Fitting an antibody to a bacterial DinB family protein

The surface this antibody covers is a patch of helices, loops and short strands on a bacterial DinB family protein. It mixes exposed phenylalanines and prolines with several lysines, an asparagine and a glutamate. The binder is an antibody Fv, made of heavy and light variable domains.

Target sequence: MNTIEYFRGAMKESHKTLGAAVKDLTEAQLQFRPLGAGNSIAFIFWHYLRTEDIMIHFFLQNKKPVWNAEGWDRKFGMDPKSQGTGMTAEQAAAIRIKDLGEFLKYAEKVFQASEAFLENLPEGSLDEVKEYPVIGKRSVRQVIGGMVLQHGAGHLGEIWYVKGLQGLKGSPI

Starting binder: VH: QVQLKQSGPGLVQPSQSLSITCTVSGFSLTKIGVHWVRQSPGKGLEWLGVIWVDGDTDYNTPFTSRLSINKDNSKSQVFFKMNSLQSNDTAIYYCARNSRLTNFFIRYWGQGTLVTVSA VL: DILLTQSPVILSVSPGERVSFSCRASQSEFGIIHWYQQRTNGSPRLLIKYDSTLVDGIPSRFSGSGSGTDFTLSINSVESEDIADYYCQQNIDGVSTFGAGTKLELK

Predicted complex (target, then binder):
Amino acid sequence: MNTIEYFRGAMKESHKTLGAAVKDLTEAQLQFRPLGAGNSIAFIFWHYLRTEDIMIHFFLQNKKPVWNAEGWDRKFGMDPKSQGTGMTAEQAAAIRIKDLGEFLKYAEKVFQASEAFLENLPEGSLDEVKEYPVIGKRSVRQVIGGMVLQHGAGHLGEIWYVKGLQGLKGSPI
Amino acid sequence: QVQLKQSGPGLVQPSQSLSITCTVSGFSLTKIGVHWVRQSPGKGLEWLGVIWVDGDTDYNTPFTSRLSINKDNSKSQVFFKMNSLQSNDTAIYYCARNSRLTNFFIRYWGQGTLVTVSA
Amino acid sequence: DILLTQSPVILSVSPGERVSFSCRASQSEFGIIHWYQQRTNGSPRLLIKYDSTLVDGIPSRFSGSGSGTDFTLSINSVESEDIADYYCQQNIDGVSTFGAGTKLELK
């Protein structure tokens, strides 16, 4: 199994697992904040999606993120550019998912676009080093593996943990 | 030592065609695309189009019917042609290139070609 | 179709003063702004990339900022060599857009 084949499988599995983790949550469960100050699942899930959307579509391809290209920012009345890094606790708490069904449609669009990108990605391109906004010089391998897959896995773990704090089933072990 | 060198100044009659050759050195046209930008006194900088490494082109919408960009990779040359010039096409025309590390901005510029379209 | 509107058209200041150049996008959209300087008879020179990152070799008196639709280039102490036209630019989806420019003059 080469690295691109691994990335393709890992991305699909990550998307499936994340979707399953959030799909049945109520608005109250999405907005719950550990100790009244920690990050809600709504914030973590939005941040996950915005990060993948920006990294895969804007940084690697110079395309508008799905968020902007399909008008999801305007539909949800949310910031067109932010993805959560550097937010204060008050700013993070203001990130809310009021209609999970519609938000999951955005998520599915991001997932489908990211998976399509990986299906068409030549293996020889993984070692190309480019300069990106904010994150500086990175190989394509580092962006996909580090900034999307590894970063996403951390956030999935956070989602499971916050579910557990509410008495919901967490990690499926 | 990235350089983009353009053909000299031109005087063009109305309704005629403009042709500019951009000869590049310090990089390969098989590795990076070349953009064209013009500058007029009243409008500032105006992006005209790009030719990509595979030969595909993108043109700014007002110019799609009269602009043609081609290249010869082996000669390190990009050929800019614009038809049906009018007096408001009087401008300095630049070929330009992005940084090797990114597609987000133009890093290197040719010296410019002053094109005057007589009234 | 995205338009970049720069204001004002002309800035007149004394040496040592702080100046700011405005660039506004016509739509609330995702995008990153870059800034160029062009002196008389010169080719454009990149000053600021990615909204706020100073390009290597550009004096530290230049800075960039902004979010949403509103972006700013600043010079914290204008010098005579800064007399030039200044342009904002966006490149996305293979399409590049420039603003019409702001001319900086010294009084």

All the structures and binding outcomes here come from a model's predictions, not from measurements. Binder residues carry H: or L: for the heavy or light chain, and target residues have no prefix. Numbering runs sequentially along each chain, not by an antibody scheme. Each round alters the parent sequence, the best design so far, and is judged against it.

What does L:S28->K do in CDR-L1? It underperforms in silico and is dropped. The serine only grazes D73 and P80, and with lysine the model finds no reliable pose. A positive charge near an aspartate might look attractive, and the serine's faint contacts do not explain the setback.

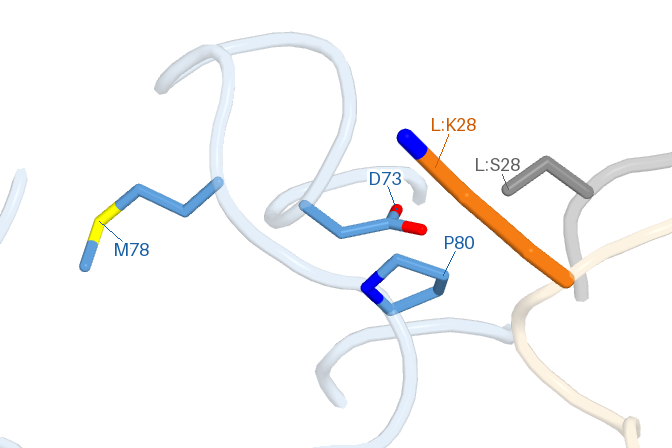
L:S28->K laid onto the earlier pose near D73, M78 and P80, with the old side chain in gray, the new one in orange and target residues in blue. In every panel, a dashed line is a polar contact in that particular model; the text follows the consensus of the predictions, so the two can differ.

How does L:I92->W fare in CDR-L3? Computed binding goes down, so the isoleucine stays. It rests against F58, K63 and K64, whereas the tryptophan variant has no dependable placement. Lysines offer greasy stems as well as charged tips, and a compact aliphatic side chain may fit among them better than a broad double ring.

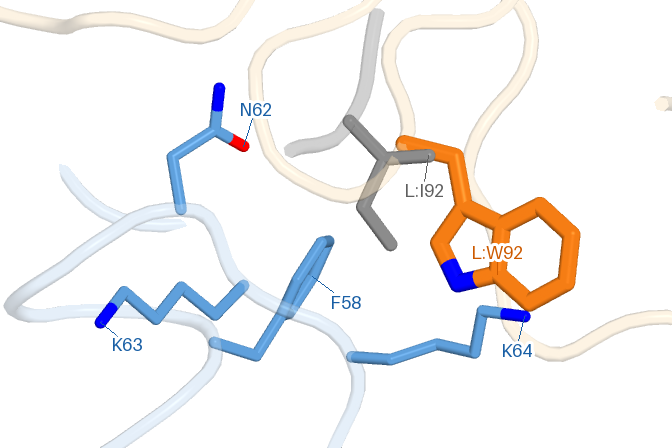
L:I92->W with target residues F58, N62, K63 and K64.

What about H:F104->Y in CDR-H3? This change comes out behind in the prediction and is discarded. The phenylalanine lies against F58, N62 and P133, and adding a hydroxyl leaves the complex uncertain. Perhaps the rigid ring holds that hydroxyl where it finds neither room nor a partner.

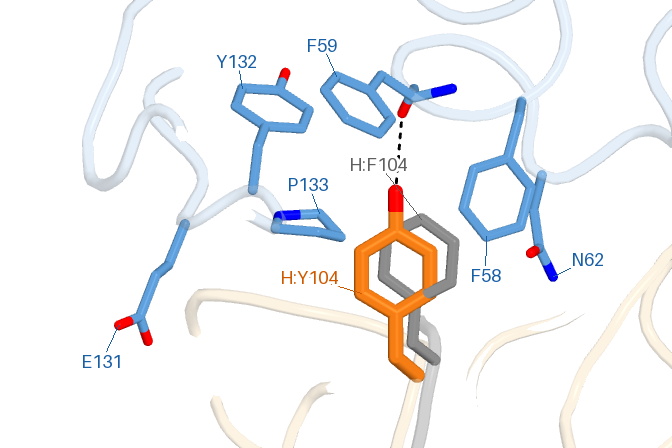
H:F104->Y with F58, F59, N62, E131, Y132 and P133.

What happens with L:Y50->K in CDR-L2? The variant is less likely to bind, by the model, and the parent sequence stands. The tyrosine hydrogen-bonds to the backbone of E131 and lies along E131, Y132 and P133. Lysine yields no trustworthy pose. Although its charge complements the glutamate, it probably cannot replace the ring's flat packing surface.

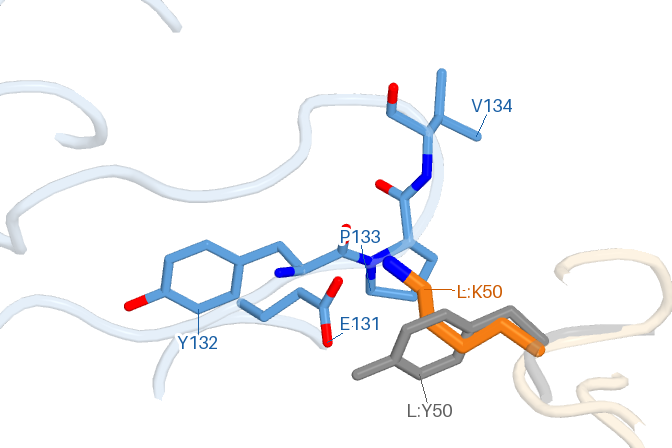
L:Y50->K laid onto the earlier pose beside E131, Y132, P133 and V134.

How does L:I92->Y compare? It is predicted to weaken binding and is set aside. The isoleucine's fit against F58, K63 and K64 again gives way to an unresolved pose. Tyrosine and tryptophan together suggest that this spot is poorly shaped for large aromatics.

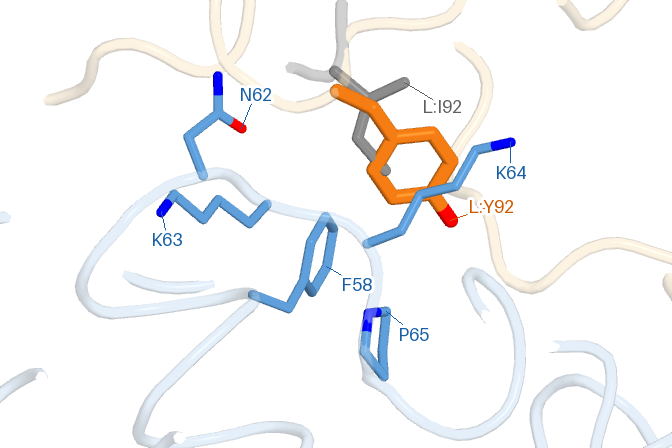
L:I92->Y with F58, N62, K63, K64 and P65.

What does H:F105->Y bring to CDR-H3? It outperforms the parent sequence by a wide margin in silico and is carried forward. The phenylalanine has no consistent target contact, but the tyrosine hydrogen-bonds to E131, and L:Y50 gains a hydrogen bond to that glutamate too. A carboxylate is a good acceptor, so the hydroxyl plausibly turns an idle ring into an anchor. The same substitution one residue earlier has the opposite predicted effect, a reminder that a polar group's value depends on its surroundings.

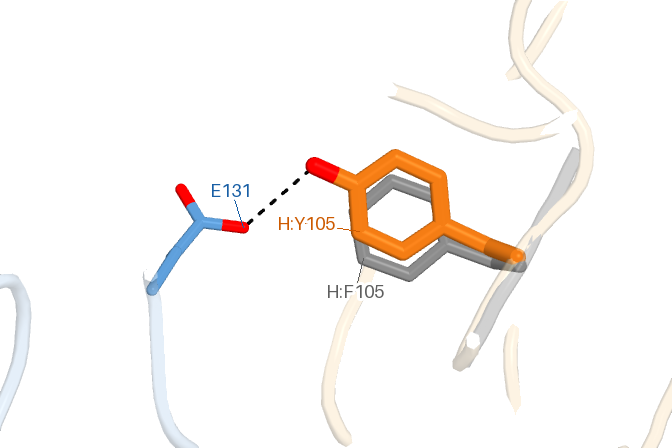
H:F105->Y with target residue E131.

Where does H:T102->I + H:Y105->K lead? Computed binding falls sharply, and neither change is kept. In the parent sequence the threonine just brushes E131 while the tyrosine hydrogen-bonds to it. The variant has no convincing pose. Losing the tyrosine's bond is a reasonable suspect, but the two changes cannot be separated.

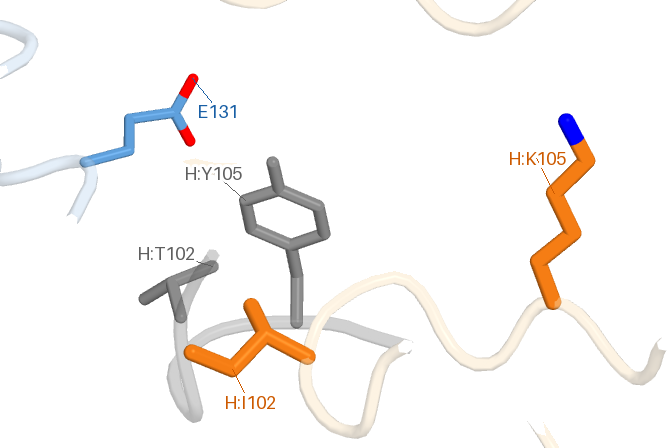
H:T102->I + H:Y105->K laid onto the earlier pose near E131.

And H:T102->R + L:F30->K? The pair comes out far behind in the prediction and is dropped. H:T102 has little contact to lose, but L:F30 in CDR-L1 nestles against I54, F58, P65 and K81. The model cannot place the variant with confidence. Putting a charge into that largely nonpolar site may be costly, though the arginine could also be responsible.

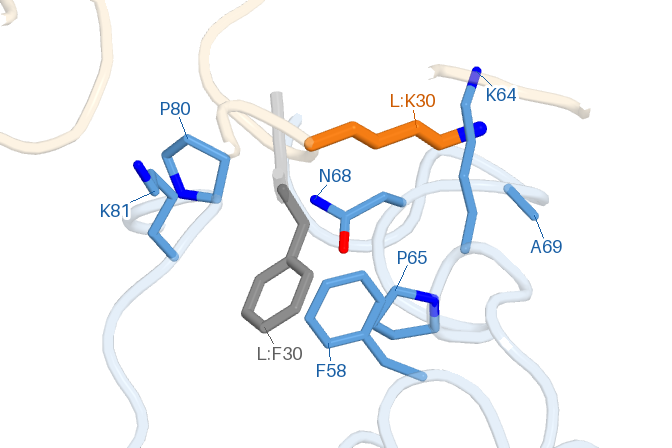
L:F30->K laid onto the earlier pose among F58, K64, P65, N68, A69, P80 and K81.

What comes of L:S28->D + L:E29->S? Computed binding is essentially unchanged, so the parent sequence remains. The aspartate settles against P80, which the old serine only skims. At L:29, a salt bridge to K64 becomes simple packing, while L:N91 gains a backbone hydrogen bond to N62. Either the gains offset the loss or that salt bridge contributes little.

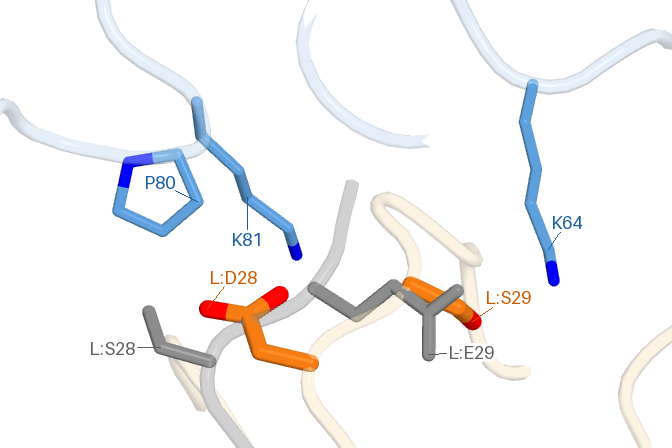
L:S28->D + L:E29->S with K64, P80 and K81.

What does L:F30->Y do? It underperforms badly in silico and is not adopted. The ring leaves I54, F58 and P65, instead lying against K81 and S82 and hydrogen-bonding to the K81 backbone. The whole binder shifts. H:W52 now meets F58 and N62, and H:D58 meets K64, but H:F104 loses N62, L:E29 loses its salt bridge and L:G31 loses its backbone bond to K81. In this setting, the hydroxyl seems to favor a different, poorer arrangement.

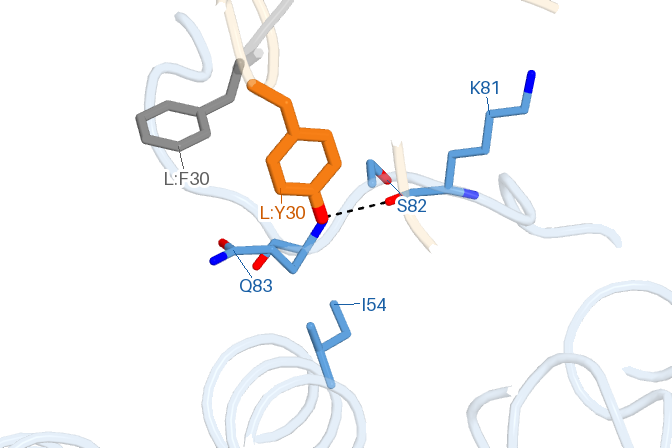
L:F30->Y with the old binder laid onto the new pose, showing I54, K81, S82 and Q83.

What about L:F30->Y + L:G31->V? This pair is predicted to strengthen binding and joins the parent sequence. The tyrosine now keeps the phenylalanine's contacts with I54, F58, P65 and K81 and adds N68, while valine preserves the backbone bond to K81. L:S28 gains packing and a hydrogen bond with R74, although L:D93 loses a bond to the K64 backbone.

The valine is all that distinguishes this variant from the previous one. It is much less flexible than glycine, so it may hold the loop in a shape that seats the tyrosine. Whether valine would help alone is untested.

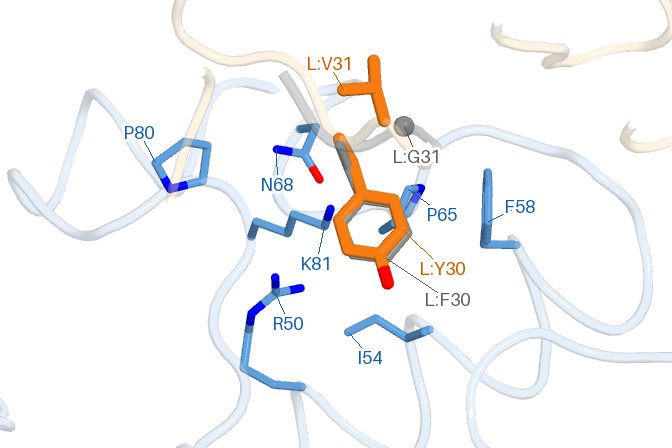
L:F30->Y + L:G31->V with R50, I54, F58, P65, N68, P80 and K81.

How does H:D58->N + H:F104->R turn out? The variant is more likely to bind, by the model, and both changes are kept. H:58, in CDR-H2, makes no lasting target contact before or after. At H:104, phenylalanine's packing against F58, N62 and P133 gives way to arginine's hydrogen bonds with N62 and the backbone of F58 and F59. A long, flexible donor may reach acceptors that the earlier tyrosine could not. That makes arginine a tempting explanation, but neither change is tested alone.

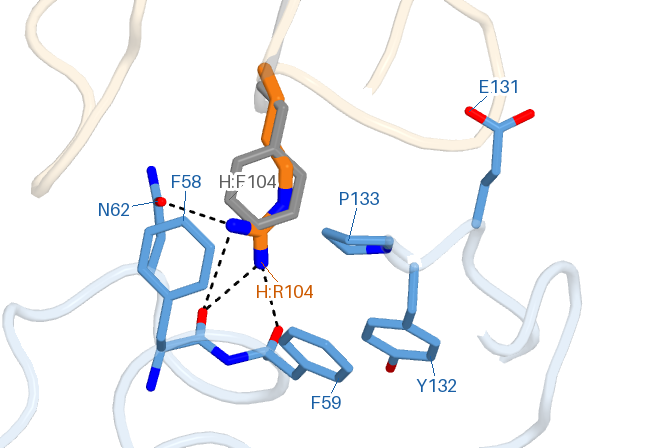
H:F104->R with F58, F59, N62, E131, Y132 and P133.

What follows from L:T53->K in CDR-L2? Computed binding goes up, and the lysine is retained. Neither residue touches the target consistently. Elsewhere, L:Y30 gains a hydrogen bond to N68 and loses contact with I54, while L:D93 gains packing against K63 and K64. The effect appears indirect, and the contacts do not reveal its cause.

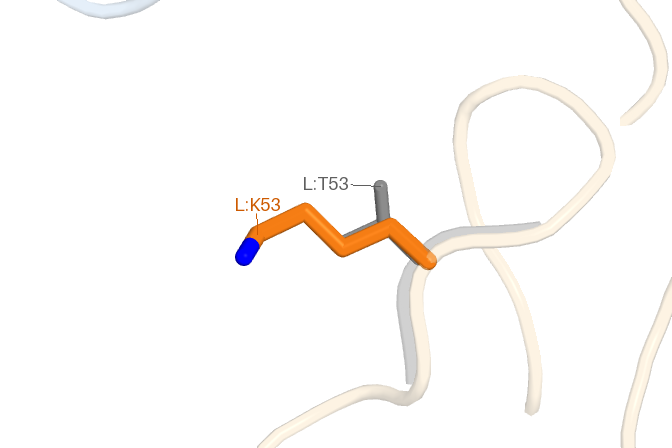
L:T53->K with the old binder laid onto the new pose and no target residue close enough to draw.

What does H:D56->G do in CDR-H2? It comes out about level in the prediction, leaving the parent sequence as it is. Neither aspartate nor glycine engages the target steadily, which fits a position that matters little to this interface.

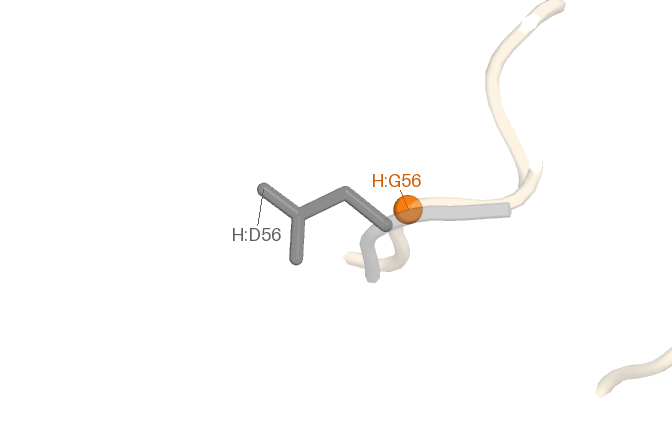
H:D56->G, with no target residue near enough to be shown.

The best design overall carries H:D58->N + H:F104->R + H:F105->Y + L:F30->Y + L:G31->V + L:T53->K. It comes out far ahead of the starting antibody in the prediction, with a confidently modelled interface.

Final binder: VH: QVQLKQSGPGLVQPSQSLSITCTVSGFSLTKIGVHWVRQSPGKGLEWLGVIWVDGDTNYNTPFTSRLSINKDNSKSQVFFKMNSLQSNDTAIYYCARNSRLTNRYIRYWGQGTLVTVSA VL: DILLTQSPVILSVSPGERVSFSCRASQSEYVIIHWYQQRTNGSPRLLIKYDSKLVDGIPSRFSGSGSGTDFTLSINSVESEDIADYYCQQNIDGVSTFGAGTKLELK

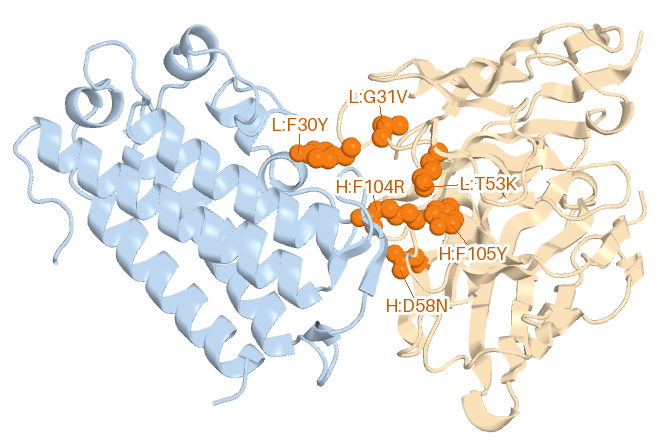
The whole final complex, with the target in pale blue, the binder in pale orange and side chains that differ from the start as orange spheres.

So what does this target want? Around E131, the predictions favor hydrogen-bond donors with packing surface. Tyrosines at H:105 and L:50 bond to the glutamate, L:K49 forms a salt bridge with it, and H:L101 pairs with its backbone. Around F58, they favor nonpolar packing from isoleucines at L:32 and L:92 and a ring at L:30. Tyrosine there reaches R50 and N68 in the final model, but is favored only alongside L:V31. The N62 to K64 loop and its neighboring backbone suit polar partners: H:R104 and L:N91 bond to N62, and L:D93 forms a salt bridge with K64.

The predictions argue against large aromatics at L:92, tyrosine at H:104, tyrosine at L:30 next to glycine, and lysine at L:28 or L:50. Lysine at L:30 or H:105 is also suspect, though each is seen only in a pair. Throughout, a nearby opposite charge is not enough reason to give up a well-placed ring.